The target is GTP-dependent dephospho-CoA kinase from Methanospirillum hungatei JF-1.

Target sequence: MRILPARHRQLFKEPFGTLFHSFEEVLKFLPGKTVFSVGDVVTANLLRAGRPPEVAIVDGHTMRQPYPGVNIPEYHQLLVKNPAGGLTEDLIDATQIAASRQGTVIQVEGEEDLAVVPLAMHAPLGTVILYGQPGEGVVLLSITPAMKKRAEELFTCFEEVSTPTAREVFNI

Starting nanobody, numbered sequentially along the chain: EVQLVESGGGLVQPGGSLRLSCAASGRPISYYTMAWYRQAPGKGRELVAGISPLDRTNYADSVKGRFTISRDNAKNTLYLQMNSLRPEDTAVYYCAATPWLFSRGRRYTESDFDYWGQGTLVTVSS

Predicted starting complex, target first:
Amino acid sequence: MRILPARHRQLFKEPFGTLFHSFEEVLKFLPGKTVFSVGDVVTANLLRAGRPPEVAIVDGHTMRQPYPGVNIPEYHQLLVKNPAGGLTEDLIDATQIAASRQGTVIQVEGEEDLAVVPLAMHAPLGTVILYGQPGEGVVLLSITPAMKKRAEELFTCFEEVSTPTAREVFNI
Amino acid sequence: EVQLVESGGGLVQPGGSLRLSCAASGRPISYYTMAWYRQAPGKGRELVAGISPLDRTNYADSVKGRFTISRDNAKNTLYLQMNSLRPEDTAVYYCAATPWLFSRGRRYTESDFDYWGQGTLVTVSS
């Protein structure tokens, strides 16, 4: 698992892309684009608008009480565990698979928010990624060569931990 | 929903080889973690080998270097090449699939797999 150290959390408080204060504002940018979504709310809004994303990453811990409108049963399902504060190899692999084999939902047991980084790294050029900024709106990320390079830089902020003891220290 | 059917089991001499096949239908196995399990008489099921959608492989220590897991996504088929067979390899071999991803170092448990075949018997005896 890769952990985001506290010293780097400031880099992730800024929107990775363009912040819009309402979901309706982003719809005009979607025609003719491949669209990926990260988060239950943005995914539900896409489905409600009749514009399903080609890839969705959703939080699996709401599965006992499913968030309405995020179920896409005809899509291929990839299930992963991702504890808060980092990126598991499972989630990184899932983003690689989904970006190349679209029509896929990644169901995350844990936290999915940081998946936007590896998803941007693997996404085809010209893809639009939408994710929610809690309390602020929706971020639109256009995948360009410069943006993929920025995503790779953000990914280097994560530090690999190899043992339960290392995870226990960071998680406690 | 995925349906799995094993074939290729049989009787073989110690030191011999067999190739097991698992034909899948319903959904592409390219989206699944696939595994071979085996169950010897009077014992629980044990993991033999696993392969991820990215072709990352894992082997039980008892079969490492002798067995090779592989898949052909175009034929929707999983394989287990078994070489240098031993009497202790005698078991019913099962193909299994799950939508869960398991990275390097994460252990599979039997309960992690949602789809199972009926099994194919391998007997290693002189």

All structures and effects on binding here are computed, and none has been tested at the bench.

## Mutant 1: Pro28

Binder Pro28, which rests against target His76 from CDR1, changes to Tyr. The mutant underperforms the starting design in silico. Tyr28 still meets His76, so proline's advantage may lie in its restraint on the loop.

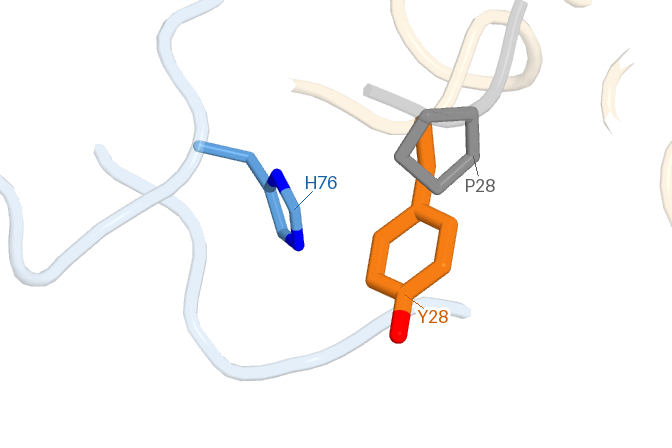
Pro28 to Tyr beside target His76, with the old side chain gray, the new one orange and target residues blue. The close-ups each come from a single predicted structure, whose polar contacts are dashed; the text counts only contacts that most of the models share.

## Mutant 2: Tyr31 and Trp100

The binder changes are Tyr31 to Phe and, in CDR3, Trp100 to Arg. Tyr31 contacts target His76, Leu78 and Arg101, hydrogen-bonding to the Arg101 backbone; Trp100 covers target Leu79, Val80, Lys81 and Glu109. The pair is computed to be favorable, and this mutant becomes the incumbent, the base for further changes. Phe31 keeps the packing without the hydrogen bond, and Arg100 retains only Leu79. These contacts do not explain the gain.

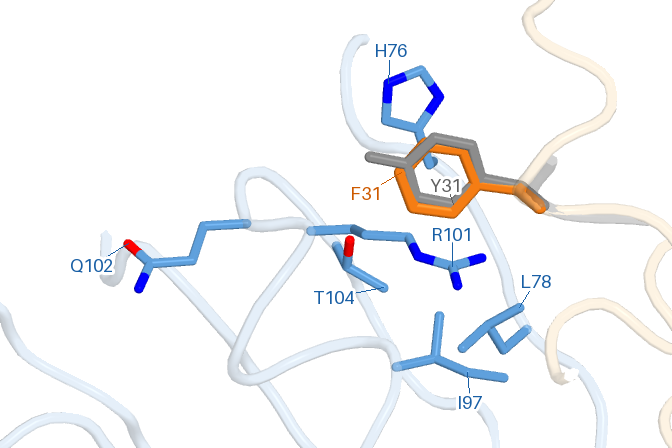
Tyr31 to Phe among target His76, Leu78 and Arg101.

## Mutant 3: Arg27, Phe31 and Arg56

This binder combines Arg27 to Lys, Phe31 to Arg and, in CDR2, Arg56 to Lys. Arg27 grazes target Pro73 through His76, Phe31 lies on target His76, Leu78 and Arg101, and Arg56 forms a salt bridge with target Asp93. In silico it underperforms badly. Lys56 preserves the bridge, while Arg31 gains hydrogen bonds but leaves Leu78. A positive charge beside target Arg101 may be costly, though that change is not isolated.

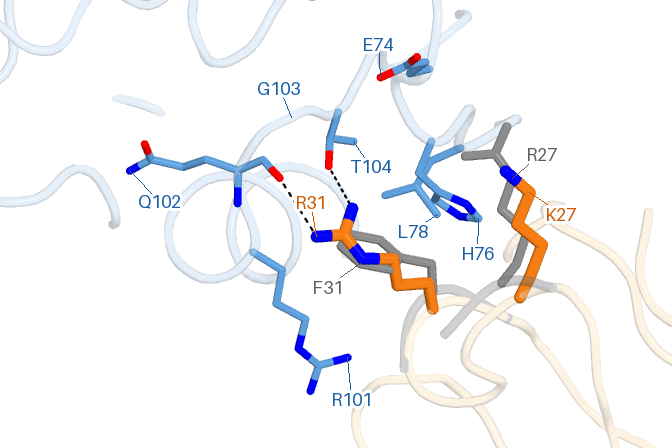
Phe31 to Arg and Arg27 to Lys, with target Glu74, His76, Arg101 and Thr104.

## Mutant 4: Pro99 and Arg106

Binder Pro99, which lies against target Leu79 and shares a backbone hydrogen bond with it, changes to Ser; Arg106, near target Lys81, changes to Gln. The result is computed to be strongly unfavorable. Ser99 keeps both interactions, while Gln106 only skims the target. Lost proline rigidity could contribute, but either change may be responsible.

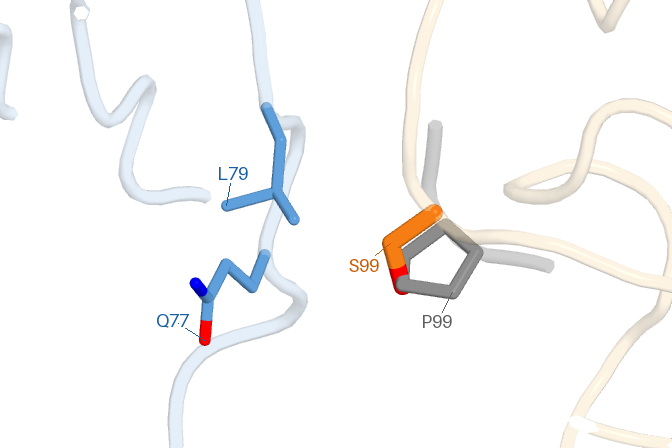
Pro99 to Ser beside target Gln77 and Leu79.

## Mutant 5: Arg27, Phe31 and Arg56

Here the binder takes Arg27 to Leu, Phe31 to Tyr and Arg56 to His. Arg27 is peripheral, Phe31 contacts target His76, Leu78 and Arg101, and Arg56 pairs with target Asp93. The mutant probably underperforms in silico. Leu27 makes no lasting contact, Tyr31 misses Leu78, and His56 gives up the salt bridge, a plausible source of any penalty.

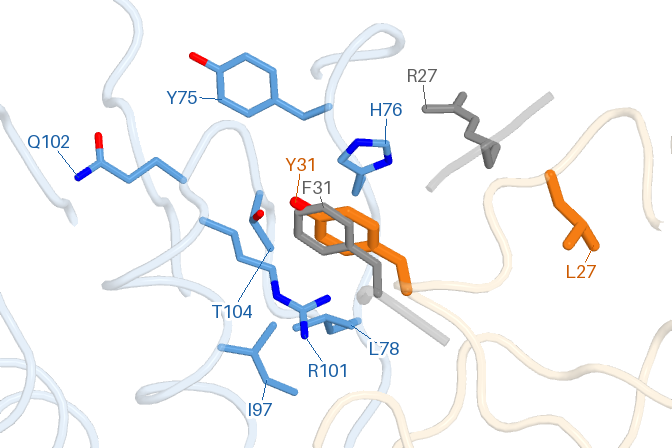
Phe31 to Tyr and Arg27 to Leu, with target Tyr75, His76, Leu78 and Arg101.

## Mutant 6: Leu101, Phe102 and Arg107

CDR3 receives Leu101 to Val, Phe102 to Val and Arg107 to Pro. Leu101 bonds backbone to backbone with target Leu79 and contacts Val80, Asp93, Ala94 and Ile97. Phe102 brushes target Asp90, and Arg107 has no stable partner.

This mutant outperforms the incumbent in silico and replaces it. Val101 keeps the backbone bond and trades target Asp93 for Leu78 and Asp90, while binder Arg106 regains a salt bridge to Asp90 seen in the starting design. Valine may fit this largely hydrophobic patch better, and proline may steady the loop, but the credit cannot be divided.

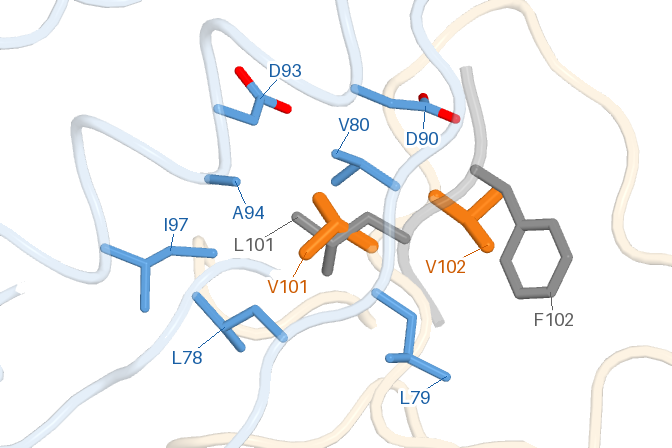
Leu101 to Val and Phe102 to Val, with target Leu78, Val80, Asp90, Ala94 and Ile97.

## Mutant 7: Pro53

Binder Pro53, which sits on target Ile97 and hydrogen-bonds through its backbone to target Arg101, changes to Phe. This is computed to be highly unfavorable. The model cannot place the binder reliably, so poor accommodation of the larger ring is only a guess.

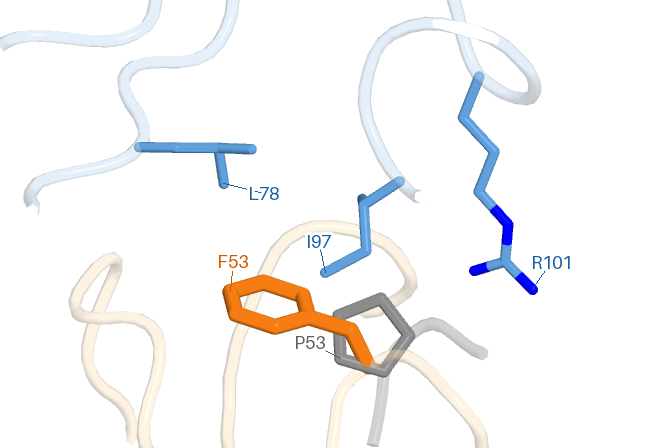
Pro53 to Phe, with target Leu78, Ile97 and Arg101.

## Mutant 8: Pro28, Leu54 and Ser103

The binder changes are Pro28 to His, Leu54 to Tyr and Ser103 to Arg. Pro28 touches target His76, Leu54 lies along helical target residues Asp93, Gln96 and Ile97, and Ser103 meets target Glu89 and hydrogen-bonds to Asp90. The combination underperforms by a wide margin in silico. No trustworthy pose emerges; three larger side chains may be too much for this surface.

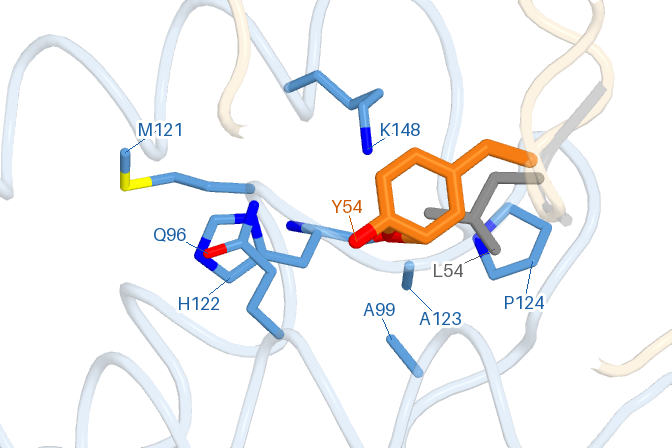
Leu54 to Tyr, with the old binder laid onto the new pose, near target Gln96, Met121 and His122.

## Mutant 9: Pro53

Pro53 to Arg alters the binder residue contacting target Ile97 and Arg101. The change is computed to be very unfavorable. Arg53 reaches target Leu78 and Ile97 but loses the backbone bond to Arg101. A long cation presumably suits neither those hydrophobic neighbors nor the nearby arginine.

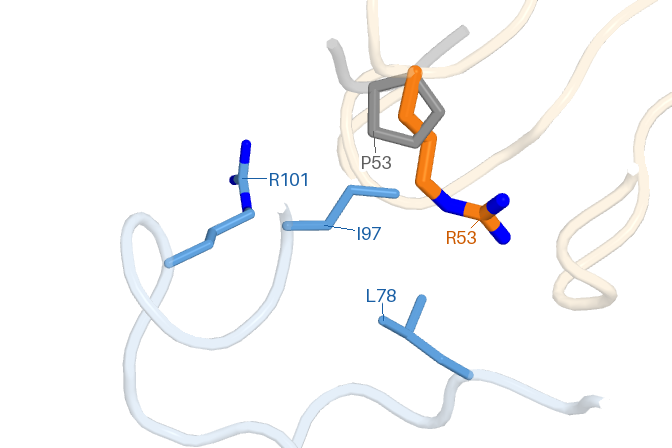
Pro53 to Arg beside target Leu78, Ile97 and Arg101.

## Mutant 10: Pro28

Binder Pro28, on target His76, changes to Thr. In silico, the mutant underperforms the incumbent. Thr28 hardly reaches His76, but tyrosine kept that contact and also lost ground, suggesting that proline's shape matters beyond simple contact.

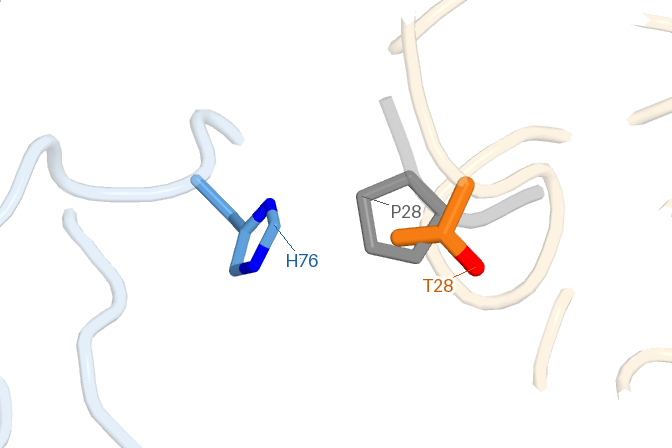
Pro28 to Thr beside target His76.

## Mutant 11: Pro53 and Arg56

Binder Pro53, against target Ile97 and Arg101, changes to Phe, and Arg56, bridged to target Asp93, changes to Gln. Together they are computed to be strongly unfavorable. Phe53 keeps proline's contacts and adds target Leu78, but the salt bridge disappears and binder Leu54 leaves target Asp93 and Gln96. The ring may disturb how CDR2 sits on the helix.

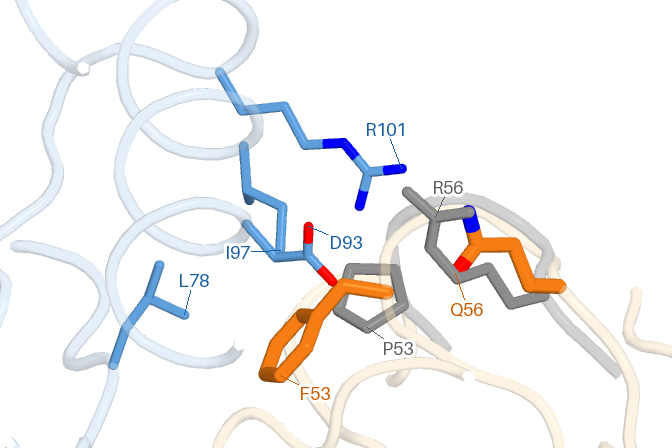
Pro53 to Phe and Arg56 to Gln, with target Leu78, Asp93, Ile97 and Arg101.

## Mutant 12: Tyr32

Binder Tyr32, which has no persistent target contact, changes to Leu. The mutant outperforms in silico and becomes the incumbent. Leu32 has no steady partner either, so the benefit may be indirect, perhaps through the packing of CDR1.

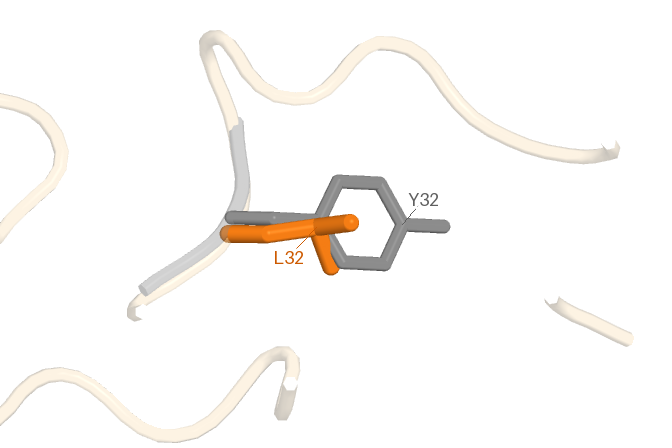
Tyr32 to Leu, with no target residue close enough to draw.

## Mutant 13: Pro53, Pro99 and Arg106

This binder carries Pro53 to Asp, Pro99 to Met and Arg106 to Val. Pro53 engages target Ile97 and Arg101, Pro99 target Leu79, and Arg106 target Asp90. It underperforms severely in silico. Asp53 and Met99 preserve the old contacts, while Val106 loses the salt bridge. That loss, the removal of two prolines, or both could account for the drop.

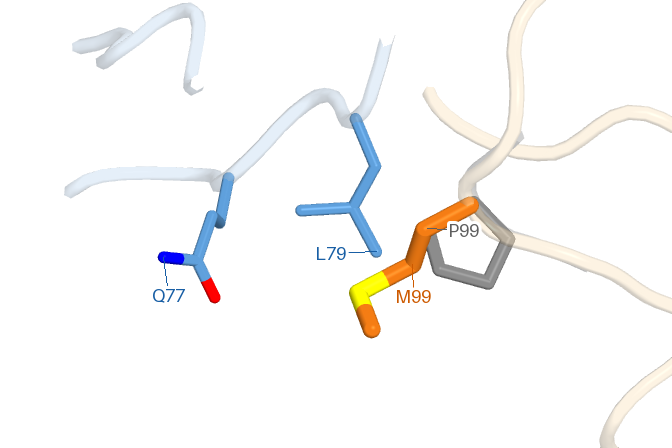
Pro99 to Met beside target Gln77 and Leu79.

## Mutant 14: Thr109

Thr109 to Arg alters a CDR3 residue with no regular target partner. The computed effect is about neutral, and the incumbent stays. Arg109 also fails to engage the target, which probably explains the indifference.

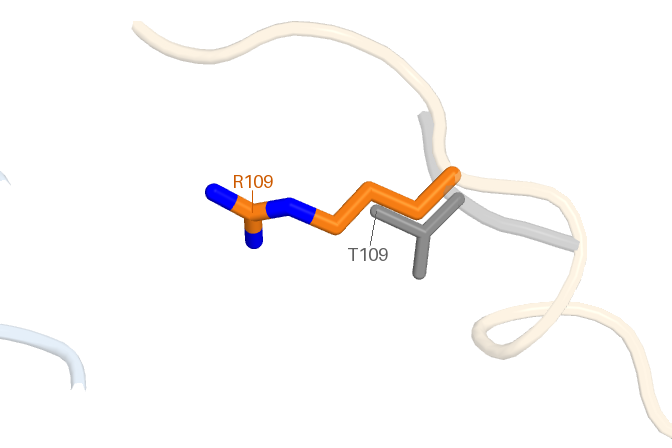
Thr109 to Arg, with no target residue within drawing range.

## Mutant 15: Ser103

Binder Ser103, which touches target Glu89 and bonds to Asp90 through both backbone and hydroxyl, changes to Ala. The mutant roughly ties in silico and is not kept. Ala103 lies against both residues and retains the backbone bond, so the hydroxyl appears dispensable.

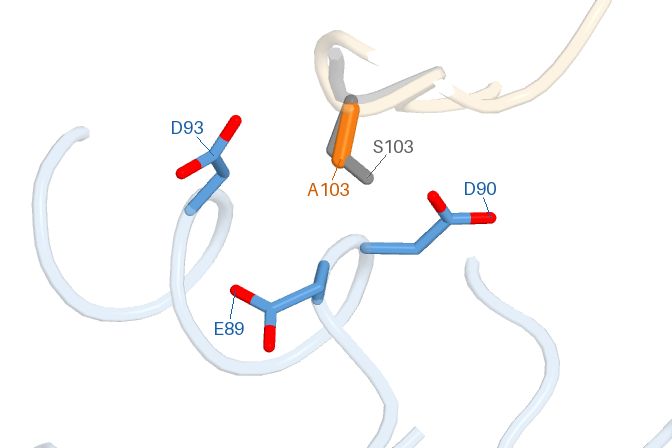
Ser103 to Ala beside target Glu89, Asp90 and Asp93.

## Mutant 16: Thr98

Binder Thr98, without a lasting target contact, changes to Gly. This is computed to be slightly favorable and is carried forward. Gly98 adds no contact, but binder Arg100 no longer sits close to target Lys81, and binder Phe31 leaves target Leu78. A small loop adjustment may ease charge repulsion.

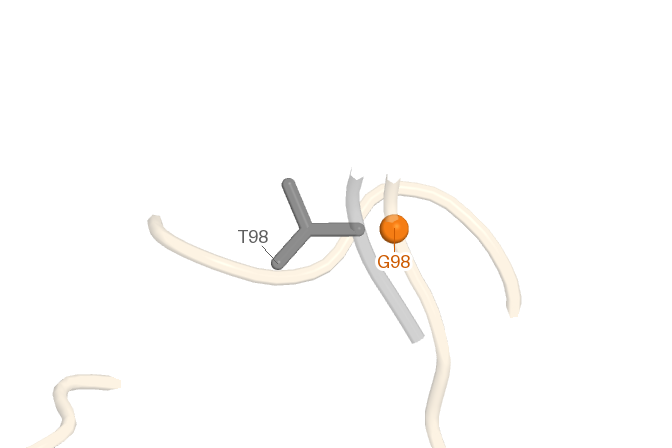
Thr98 to Gly, with no target residue near enough to show.

## Mutant 17: Phe31

Binder Phe31, now against target His76 and Arg101, changes to Tyr. In silico it is about level with the incumbent, which stands. Tyr31 adds hydrogen bonds to the backbone of target Arg101 and Gln102, perhaps only repaying the cost of desolvating its hydroxyl. This hints that Trp100 to Arg drove the gain in mutant 2, although the background differs.

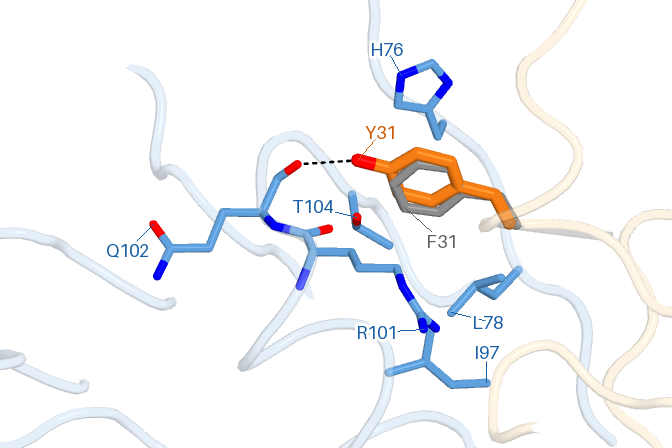
Phe31 to Tyr among target His76, Arg101 and Gln102.

## Mutant 18: Val102

Binder Val102, in glancing contact with target Asp90, changes to Asn. The change is computed to make little difference and is not retained. Asn102 is just as marginal, suggesting that polarity matters little here.

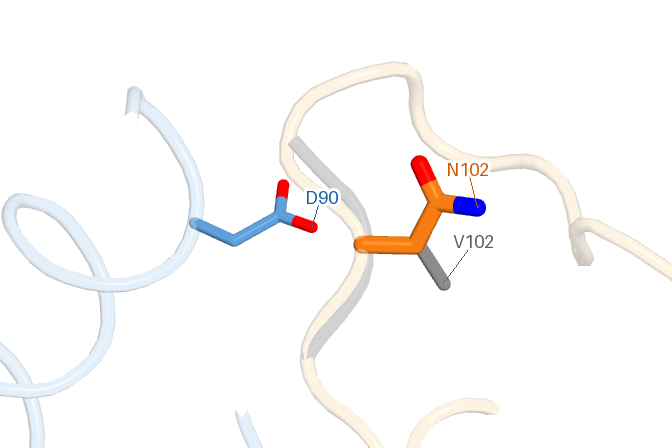
Val102 to Asn beside target Asp90.

## The resulting design

The best design is mutant 16, which far outperforms the start in silico. It carries Tyr31 to Phe, Tyr32 to Leu, Thr98 to Gly, Trp100 to Arg, Leu101 to Val, Phe102 to Val and Arg107 to Pro.

Final sequence: EVQLVESGGGLVQPGGSLRLSCAASGRPISFLTMAWYRQAPGKGRELVAGISPLDRTNYADSVKGRFTISRDNAKNTLYLQMNSLRPEDTAVYYCAAGPRVVSRGRPYTESDFDYWGQGTLVTVSS

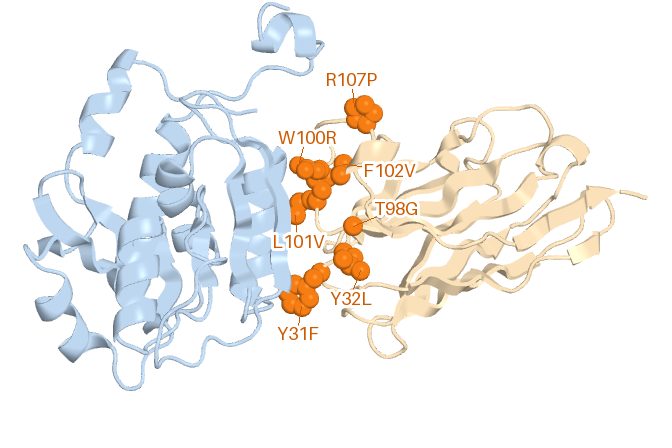
The final complex, with the target pale blue, the binder pale orange and side chains that differ from the start as orange spheres.

## What the target wants

The predictions favor a CDR3 whose backbone at positions 99 and 101 pairs with the target strand at Leu79, with a compact hydrophobe at 101 among target Leu78, Val80, Ala94 and Ile97. Target Asp90 is served by a small binder residue at 103, Ser or Ala, and by Arg106. Binder Pro99 and Arg106 look worth keeping, though they were only replaced together.

In CDR2, the models favor Pro53 on target Ile97, Leu54 along the helix and a positive charge at 56 facing target Asp93. In CDR1, they favor Pro28 on target His76 and an aromatic ring at 31, Phe or Tyr, against target His76 and Arg101. Binder Leu32 and, slightly, Gly98 help without steady contact, while positions 102 and 109 tolerate the single changes tried.

The predictions argue against replacing the interface prolines, above all binder Pro53. With less certainty, they also discourage giving up the salt bridges to target Asp90 and Asp93, or placing positive charge beside target Arg101.